# Interface replacements in a nanobody against a DUF6950 protein

The target is a DUF6950 domain-containing protein from Pseudomonadota.

Target sequence: MRHPDWQIRIITTIQAATERPFCWGENDCCLFVADVCLAACDKDPAAQYRGRYTTEIGAKRVLAKTHGSIEAALDALFVRVPIAMAQRGDALVFDGPNGITAGVMWAGQVWAMTEQGARPIPDQVPLIAWRVE

Starting nanobody, numbered sequentially: DVQLVESGGGLVQAGGSLRLSCAASGFTFSSYVQYWGRQAPGKGREWVSGIIGIGALKAYAKSVKGRFTISRDNAKNTLYLQMNNLKPEDTALYYCARVEFGPGFTTYWGQGTQVTVSS

Backbone model:
Amino acid sequence: MRHPDWQIRIITTIQAATERPFCWGENDCCLFVADVCLAACDKDPAAQYRGRYTTEIGAKRVLAKTHGSIEAALDALFVRVPIAMAQRGDALVFDGPNGITAGVMWAGQVWAMTEQGARPIPDQVPLIAWRVE
Amino acid sequence: DVQLVESGGGLVQAGGSLRLSCAASGFTFSSYVQYWGRQAPGKGREWVSGIIGIGALKAYAKSVKGRFTISRDNAKNTLYLQMNNLKPEDTALYYCARVEFGPGFTTYWGQGTQVTVSS
């Protein structure tokens, strides 16, 4: 169940992510989505690997030891919904300019981490959506 | 010192409009999400609308969407709420707030401005 003020919490989380550059273990694609989930409903899909890596290789190693994938981590906490039913604050896996990655729906846009921080991502193809609650 | 000072409340007939202002000081205004909350008599505090520091993303409670418009002027360190088509159920103490990212989402509140909508 989402906090009563989940929308404020999510946009606060998005703003913080737009102002920081990409950094493995601090502000990366998985942690951005996890921070949004945490803000919305106190469920952290990154609970078992947050703080346990500082590099891309480290991130892959830790993920392999826990859920195996971001999809599995989200499946452990949330129910999938049809792409067309994705709402503000829902998590997504999508095929974007740099390959398959995770993001968050907000007002018809998918937000995800880039090298310059979180941004809305154009030309993306949604693959999976989860109801974050 | 973080200070948030609301103004612009008052008595208005149903269907009328009011514009609330919140003067902010003691912090870098453009770096923070700001929002309006309200507390009706005998009820808990509820959020109304929020806006990120650069103004690109806004959020509205379902009960006010389409009637209220949040905005900010970062040059004047001021947050606004334009309230149109006011209803008696909008009667509340309206306060502005600044939210910090992090555990607990620490919130700094103003003292509030009263809005009363007569039927």
């Amino acid at each position: 169940m989402r906090h009563p003020d989940w929308q404020i919490r999510i946009i606060t989380t998005i703003q913080a992510a737009t102002e920081r550059p990409f950094c493995w273990g601090e502000n990366d694609c998985c942690l951005f989505v996890a921070d949004v989930c945490l803000a919305a409903c106190d469920k952290d899909p990154a609970a078992q690997y947050r703080g346990r890596y500082t590099t891309e290789i480290g991130a892959k190693r830790v993920l392999a030891k826990t859920h195996g994938s971001i999809e599995a981590a989200l499946d452990a906490l949330f129910v999938r919904v049809p792409i067309a039913m994705a709402q503000r604050g829902d998590a997504l896996v999508f095929d974007g300019p740099n390959g398959i990655t995770a993001g968050v729906m907000w007002a018809g846009q998918v937000w995800a981490m880039t090298e310059q921080g979180a941004r809305p991502i154009p030309d993306q193809v949604p693959l999976i959506a989860w109801r974050v609650e | 010192d973080v200070q948030l000072v609301e103004s612009g409340g008052g008595l208005v007939q149903a269907g009328g409009s009011l514009r609330l202002s919140c003067a902010a000081s003691g912090f870098t205004f453009s770096s923070y999400v700001q929002y309006w909350g309200r507390q009706a008599p005998g009820k808990g505090r509820e959020w109304v609308s929020g806006i990120i520091g650069i103004g690109a993303l806004k959020a509205y409670a379902k009960s006010v969407k389409g009637r209220f418009t949040i905005s900010r002027d970062n040059a004047k360190n001021t947050l606004y709420l334009q309230m149109n088509n006011l209803k008696p159920e909008d009667t509340a103490l309206y306060y502005c707030a600044r939210v910090e990212f992090g555990p607990g989402f620490t919130t700094y509140w103003g003292q509030g401005t009263q809005v009363t909508v007569s039927s």

All structures are computer models, and all effects on binding are predicted from them rather than measured.

## Y32L

The Y32L replacement in CDR1 is predicted to reduce affinity sharply. Binder Y32 only grazes target Q15, yet the leucine mutant has no reliable binding pose. So slight a contact does not explain the loss, although the aromatic ring may help to shape the loop.

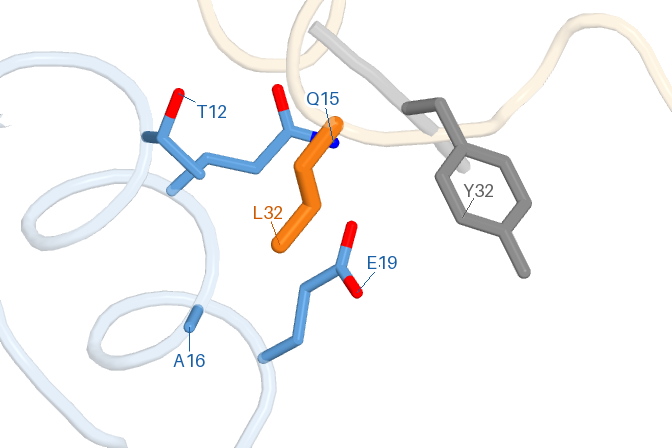
Y32L is laid onto the parent pose near target T12, Q15, A16 and E19, with the old side chain gray, the new one orange and target residues blue. Here and below, any dashes link polar atoms that lie close in one sampled model; a bond that most other predictions lack is treated as absent in the text.

## V99N

For binding to the target, V99N is predicted to be very harmful. In the parent sequence, V99 of CDR3 rests against T12 on a target helix, and with asparagine the binder cannot be placed with confidence. A polar amide is probably a poor substitute for this compact nonpolar contact.

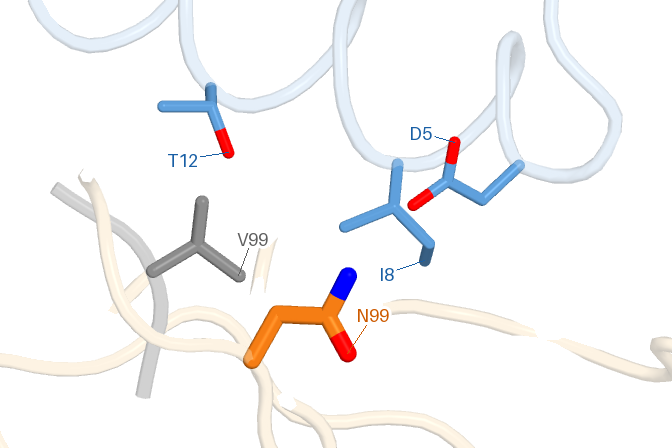
V99N is shown with target D5, I8 and T12.

## I51P

Modelled binding after I51P is far worse than that of the parent sequence. I51 of CDR2 has only marginal contact with target I11, but the mutant finds no convincing pose. Proline restricts the backbone and removes an amide hydrogen, so it may distort the start of CDR2.

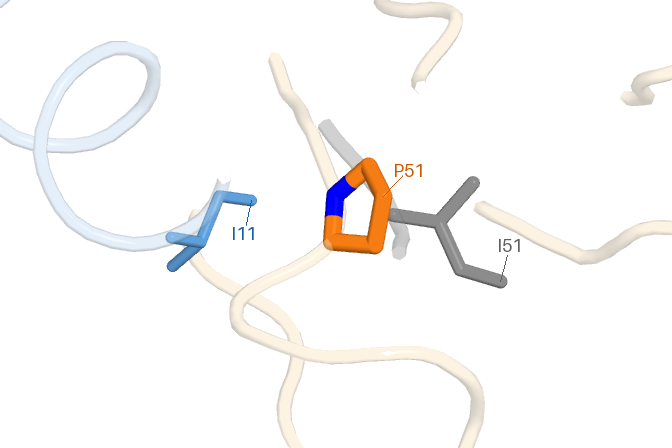
I51P is laid onto the parent pose beside target I11.

## V99D

The V99D mutant is expected to bind much more weakly than the parent sequence. The valine that meets target T12 is again removed, and again the pose becomes uncertain. Together with V99N, this suggests that the position tolerates polar groups poorly, whether charged or neutral.

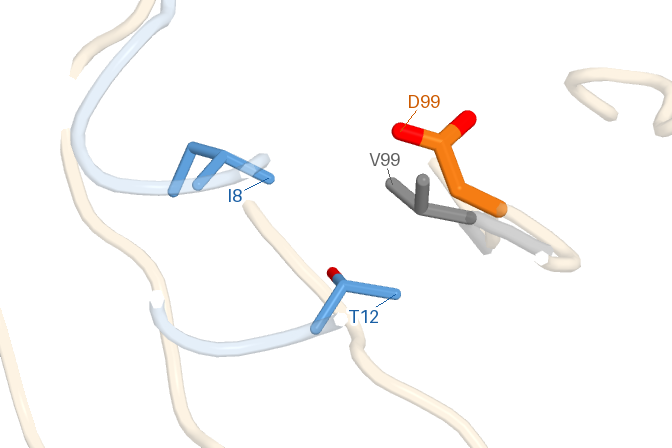
V99D is laid onto the parent pose near target I8 and T12.

## I52L

I52L is computed to be an affinity-reducing change. I52 of CDR2 lies against target I11 and Q15, whereas the mutant has no well-defined pose. The two residues are equal in size but branch differently, which suggests that the site is sensitive to shape.

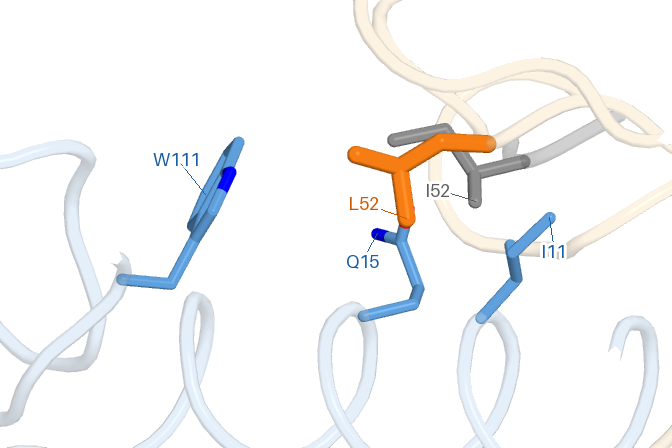
I52L is shown with target I11, Q15 and W111.

## I52F

The I52F replacement is highly detrimental to predicted binding. With a ring replacing the isoleucine beside target I11 and Q15, no dependable complex emerges. The penalty exceeds that of leucine, consistent with limited room against the target helix.

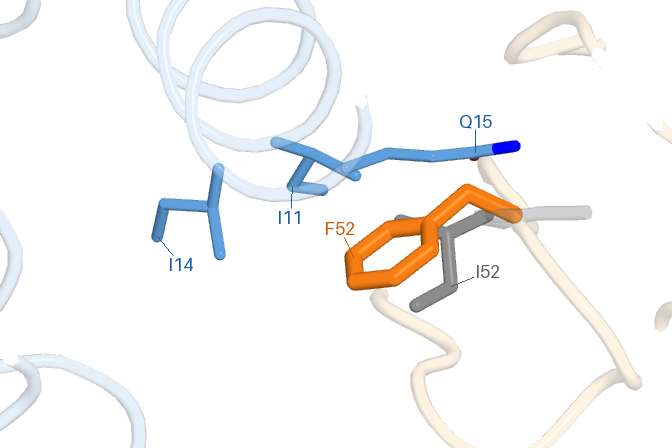
I52F is shown with target I11, I14 and Q15.

## I52S/K58Y

Predicted binding after I52S/K58Y is far better than that of the parent sequence, and this mutant becomes the new parent. Binder S52 only brushes target I11 and Q15, where isoleucine packs against both. Binder K58 has little contact beyond skimming target W106, whereas Y58 forms a backbone hydrogen bond to target R88. Binder K65 also no longer sits near the like charge of R88.

A smaller residue at 52 may let CDR2 settle more favorably, and removing the charge at 58 may ease the approach to R88. Neither replacement is tested alone, so the gain belongs to the pair.

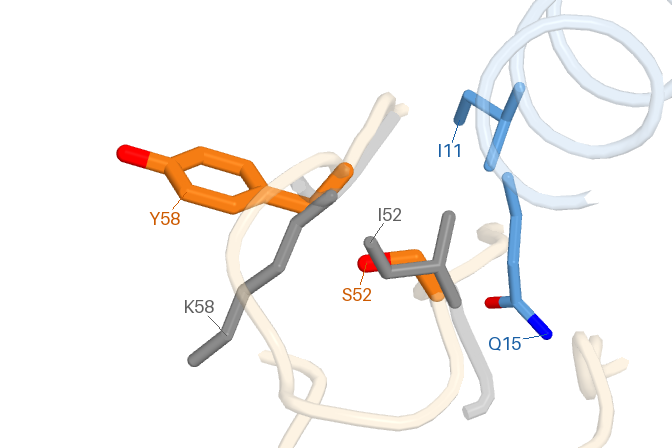
I52S/K58Y is shown with target I11 and Q15.

## F105Y

Binding of the F105Y mutant is expected to be much weaker than that of the new parent sequence. F105 of CDR3 packs against target R9, T12 and A39, and tyrosine keeps R9 and T12 but loses A39. The added hydroxyl may fit poorly beside this small nonpolar residue and displace the ring.

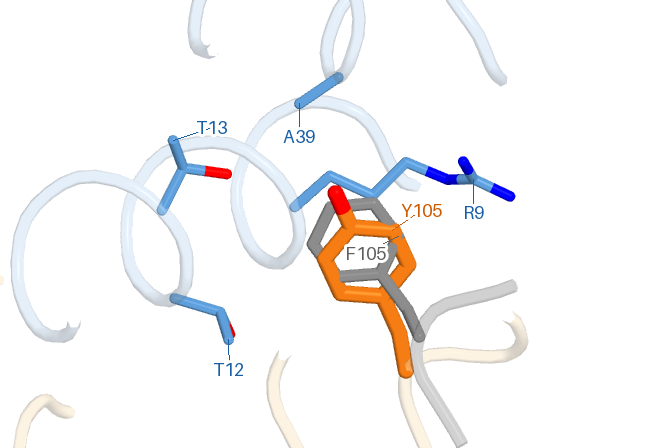
F105Y is shown with target R9, T12, T13 and A39.

## F105W

In the modelled complex, F105W lowers affinity. Tryptophan retains the contacts with target R9, T12 and A39, but binder V99 loses its packing against T12. The larger ring system appears to fit only at the expense of that neighboring contact.

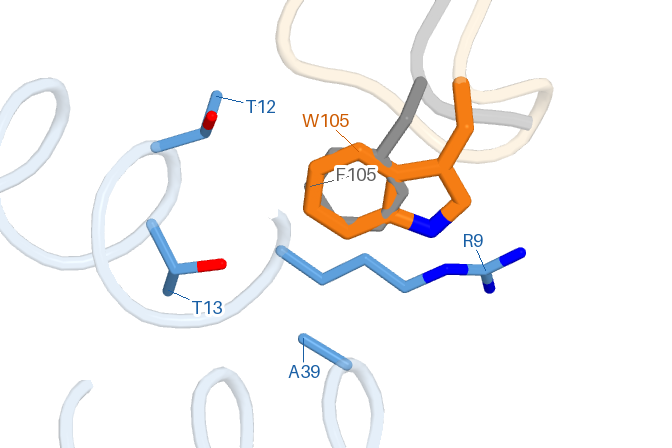
F105W is shown with target R9, T12, T13 and A39.

## L57W/A59Q

The double replacement L57W/A59Q is predicted to harm binding severely. In the parent CDR2, L57 occupies a hydrophobic patch formed by target I11, I14, W106 and W111, while A59 meets target Q7. The mutant lacks a credible pose. Both new side chains are larger and could crowd the interface, but their effects cannot be separated.

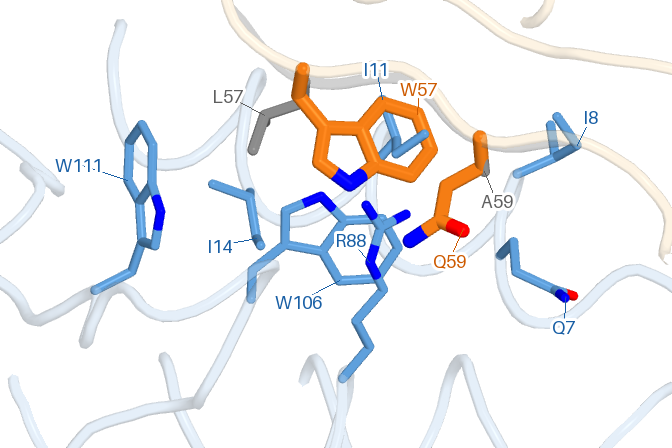
L57W/A59Q is laid onto the parent pose among target residues including Q7, I11, I14, W106 and W111.

## F101S/F105Q

Computed binding after F101S/F105Q falls far below that of the parent sequence. In the parent CDR3, F101 covers target T12, T13 and A16, and F105 covers R9, T12 and A39. Neither polar replacement holds a persistent contact. Binder A59 gains packing against target W106, which apparently cannot offset the loss of both rings.

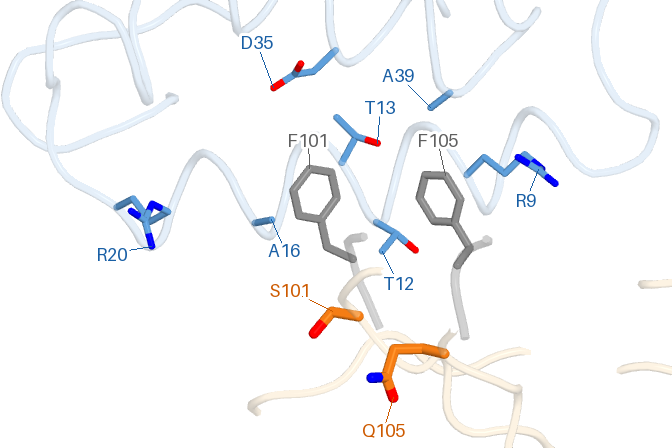
F101S/F105Q is shown with target residues including R9, T12, T13, A16 and A39.

## S52R

The S52R mutant is expected to bind far more weakly than the parent sequence. Serine sits lightly against target I11 and Q15, whereas arginine leaves the binder's placement unresolved. A long, charged side chain probably cannot fit here, in line with the I52F result.

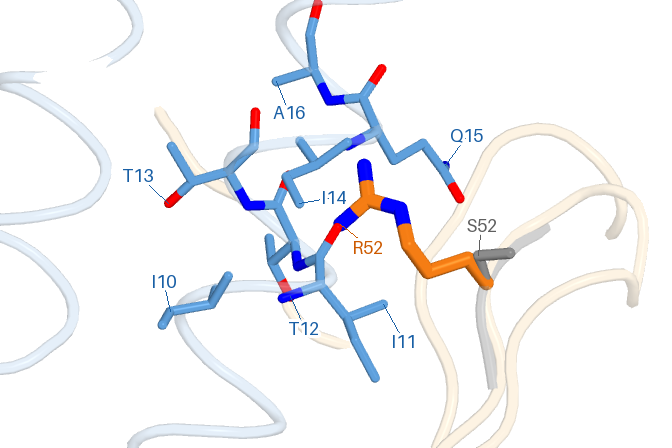
S52R is laid onto the parent pose along target residues I10 to A16.

## F101I

F101I is predicted to be an affinity-reducing replacement. Isoleucine preserves the packing against target T12 and A16 but loses T13. The smaller, branched side chain seems to cover less of the helix while adding no new interaction.

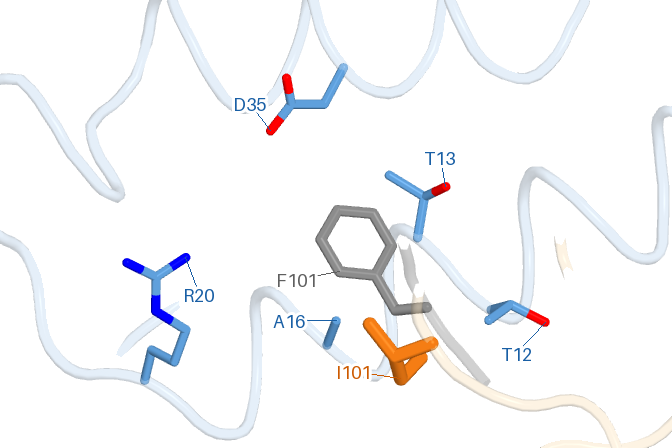
F101I is shown with target T12, T13, A16, R20 and D35.

## I54N

For predicted binding, I54N is beneficial, and it is carried into the parent sequence. Neither residue at this CDR2 position makes lasting contact with the target, so the contacts do not account for the gain. Asparagine may simply suit the loop better.

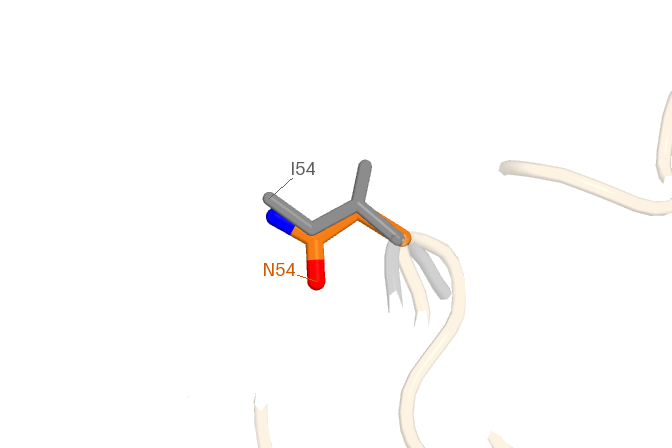
I54N is shown with no target residue close enough to be drawn.

## F101K

Modelled binding after F101K is better than that of the parent sequence, and the replacement is retained. Binder residue 101 gives up its packing against target T12, T13 and A16 and forms a salt bridge with E19, farther along the helix. This charge pairing plausibly compensates for the lost ring, an option that neither isoleucine nor serine has.

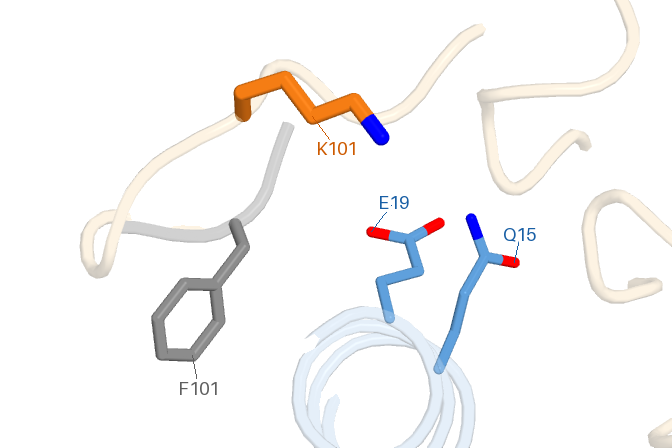
F101K is shown near target Q15 and E19, with the previous binder laid onto the new pose.

## S52L

For the S52L mutant, binding is expected to be much weaker than that of the parent sequence, so serine stays. Leucine turns a light touch on target I11 and Q15 into packing against I11, I14 and Q15, and binder K101 gains contacts with target T13 and A16.

However, binder W47 loses its hydrogen bond to the backbone of target P4, binder Y58 its backbone hydrogen bond to target R88, and binder A59 its contact with target W106. Binder K65 also returns to the vicinity of R88. Bulk at 52 therefore appears to shift the whole binder, adding local packing at a greater cost elsewhere.

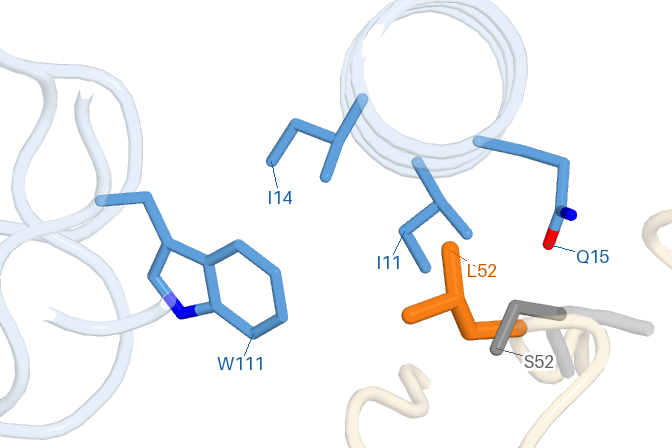
S52L is shown with target I11, I14, Q15 and W111.

## I52S/I54N/K58Y/F101K

The best design overall carries I52S/I54N/K58Y/F101K. It is predicted to bind far better than the starting nanobody, and its interface is modelled with confidence.

Final sequence: DVQLVESGGGLVQAGGSLRLSCAASGFTFSSYVQYWGRQAPGKGREWVSGISGNGALYAYAKSVKGRFTISRDNAKNTLYLQMNNLKPEDTALYYCARVEKGPGFTTYWGQGTQVTVSS

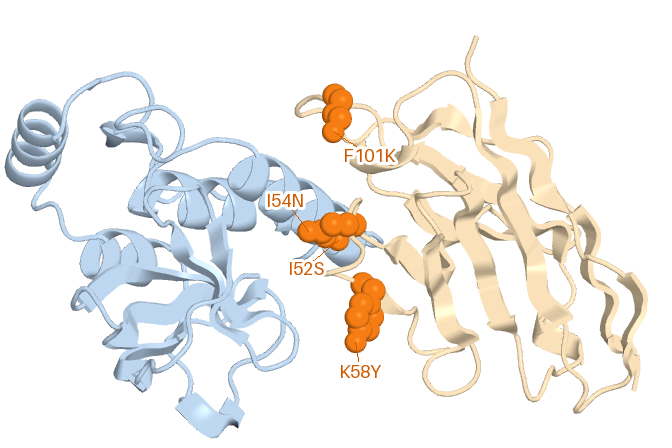
The whole final complex is shown with the target pale blue, the binder pale orange and the side chains that differ from the start as orange spheres.

The predictions favor a binder that lays nonpolar side chains along the target helix from Q7 to E19 and anchors them with polar contacts. Binder V33, Y35, W47 and V99 line this helix, while L57 and A59 span it and target W106. Binder S31 and G53 make backbone hydrogen bonds to target Q15, and binder W47 and Y58 hydrogen-bond to target P4 and R88, respectively.

In CDR2, the predictions favor a small serine at 52 together with tyrosine at 58, as well as asparagine at 54 and retention of L57 and A59. In CDR3, they favor valine at 99, phenylalanine over other aromatics at 105, and a lysine at 101 that reaches target E19. They disfavor bulk at 52, polar residues at 99, proline at 51, leucine at 32, joint enlargement of 57 and 59, and loss of CDR3 packing without a compensating interaction.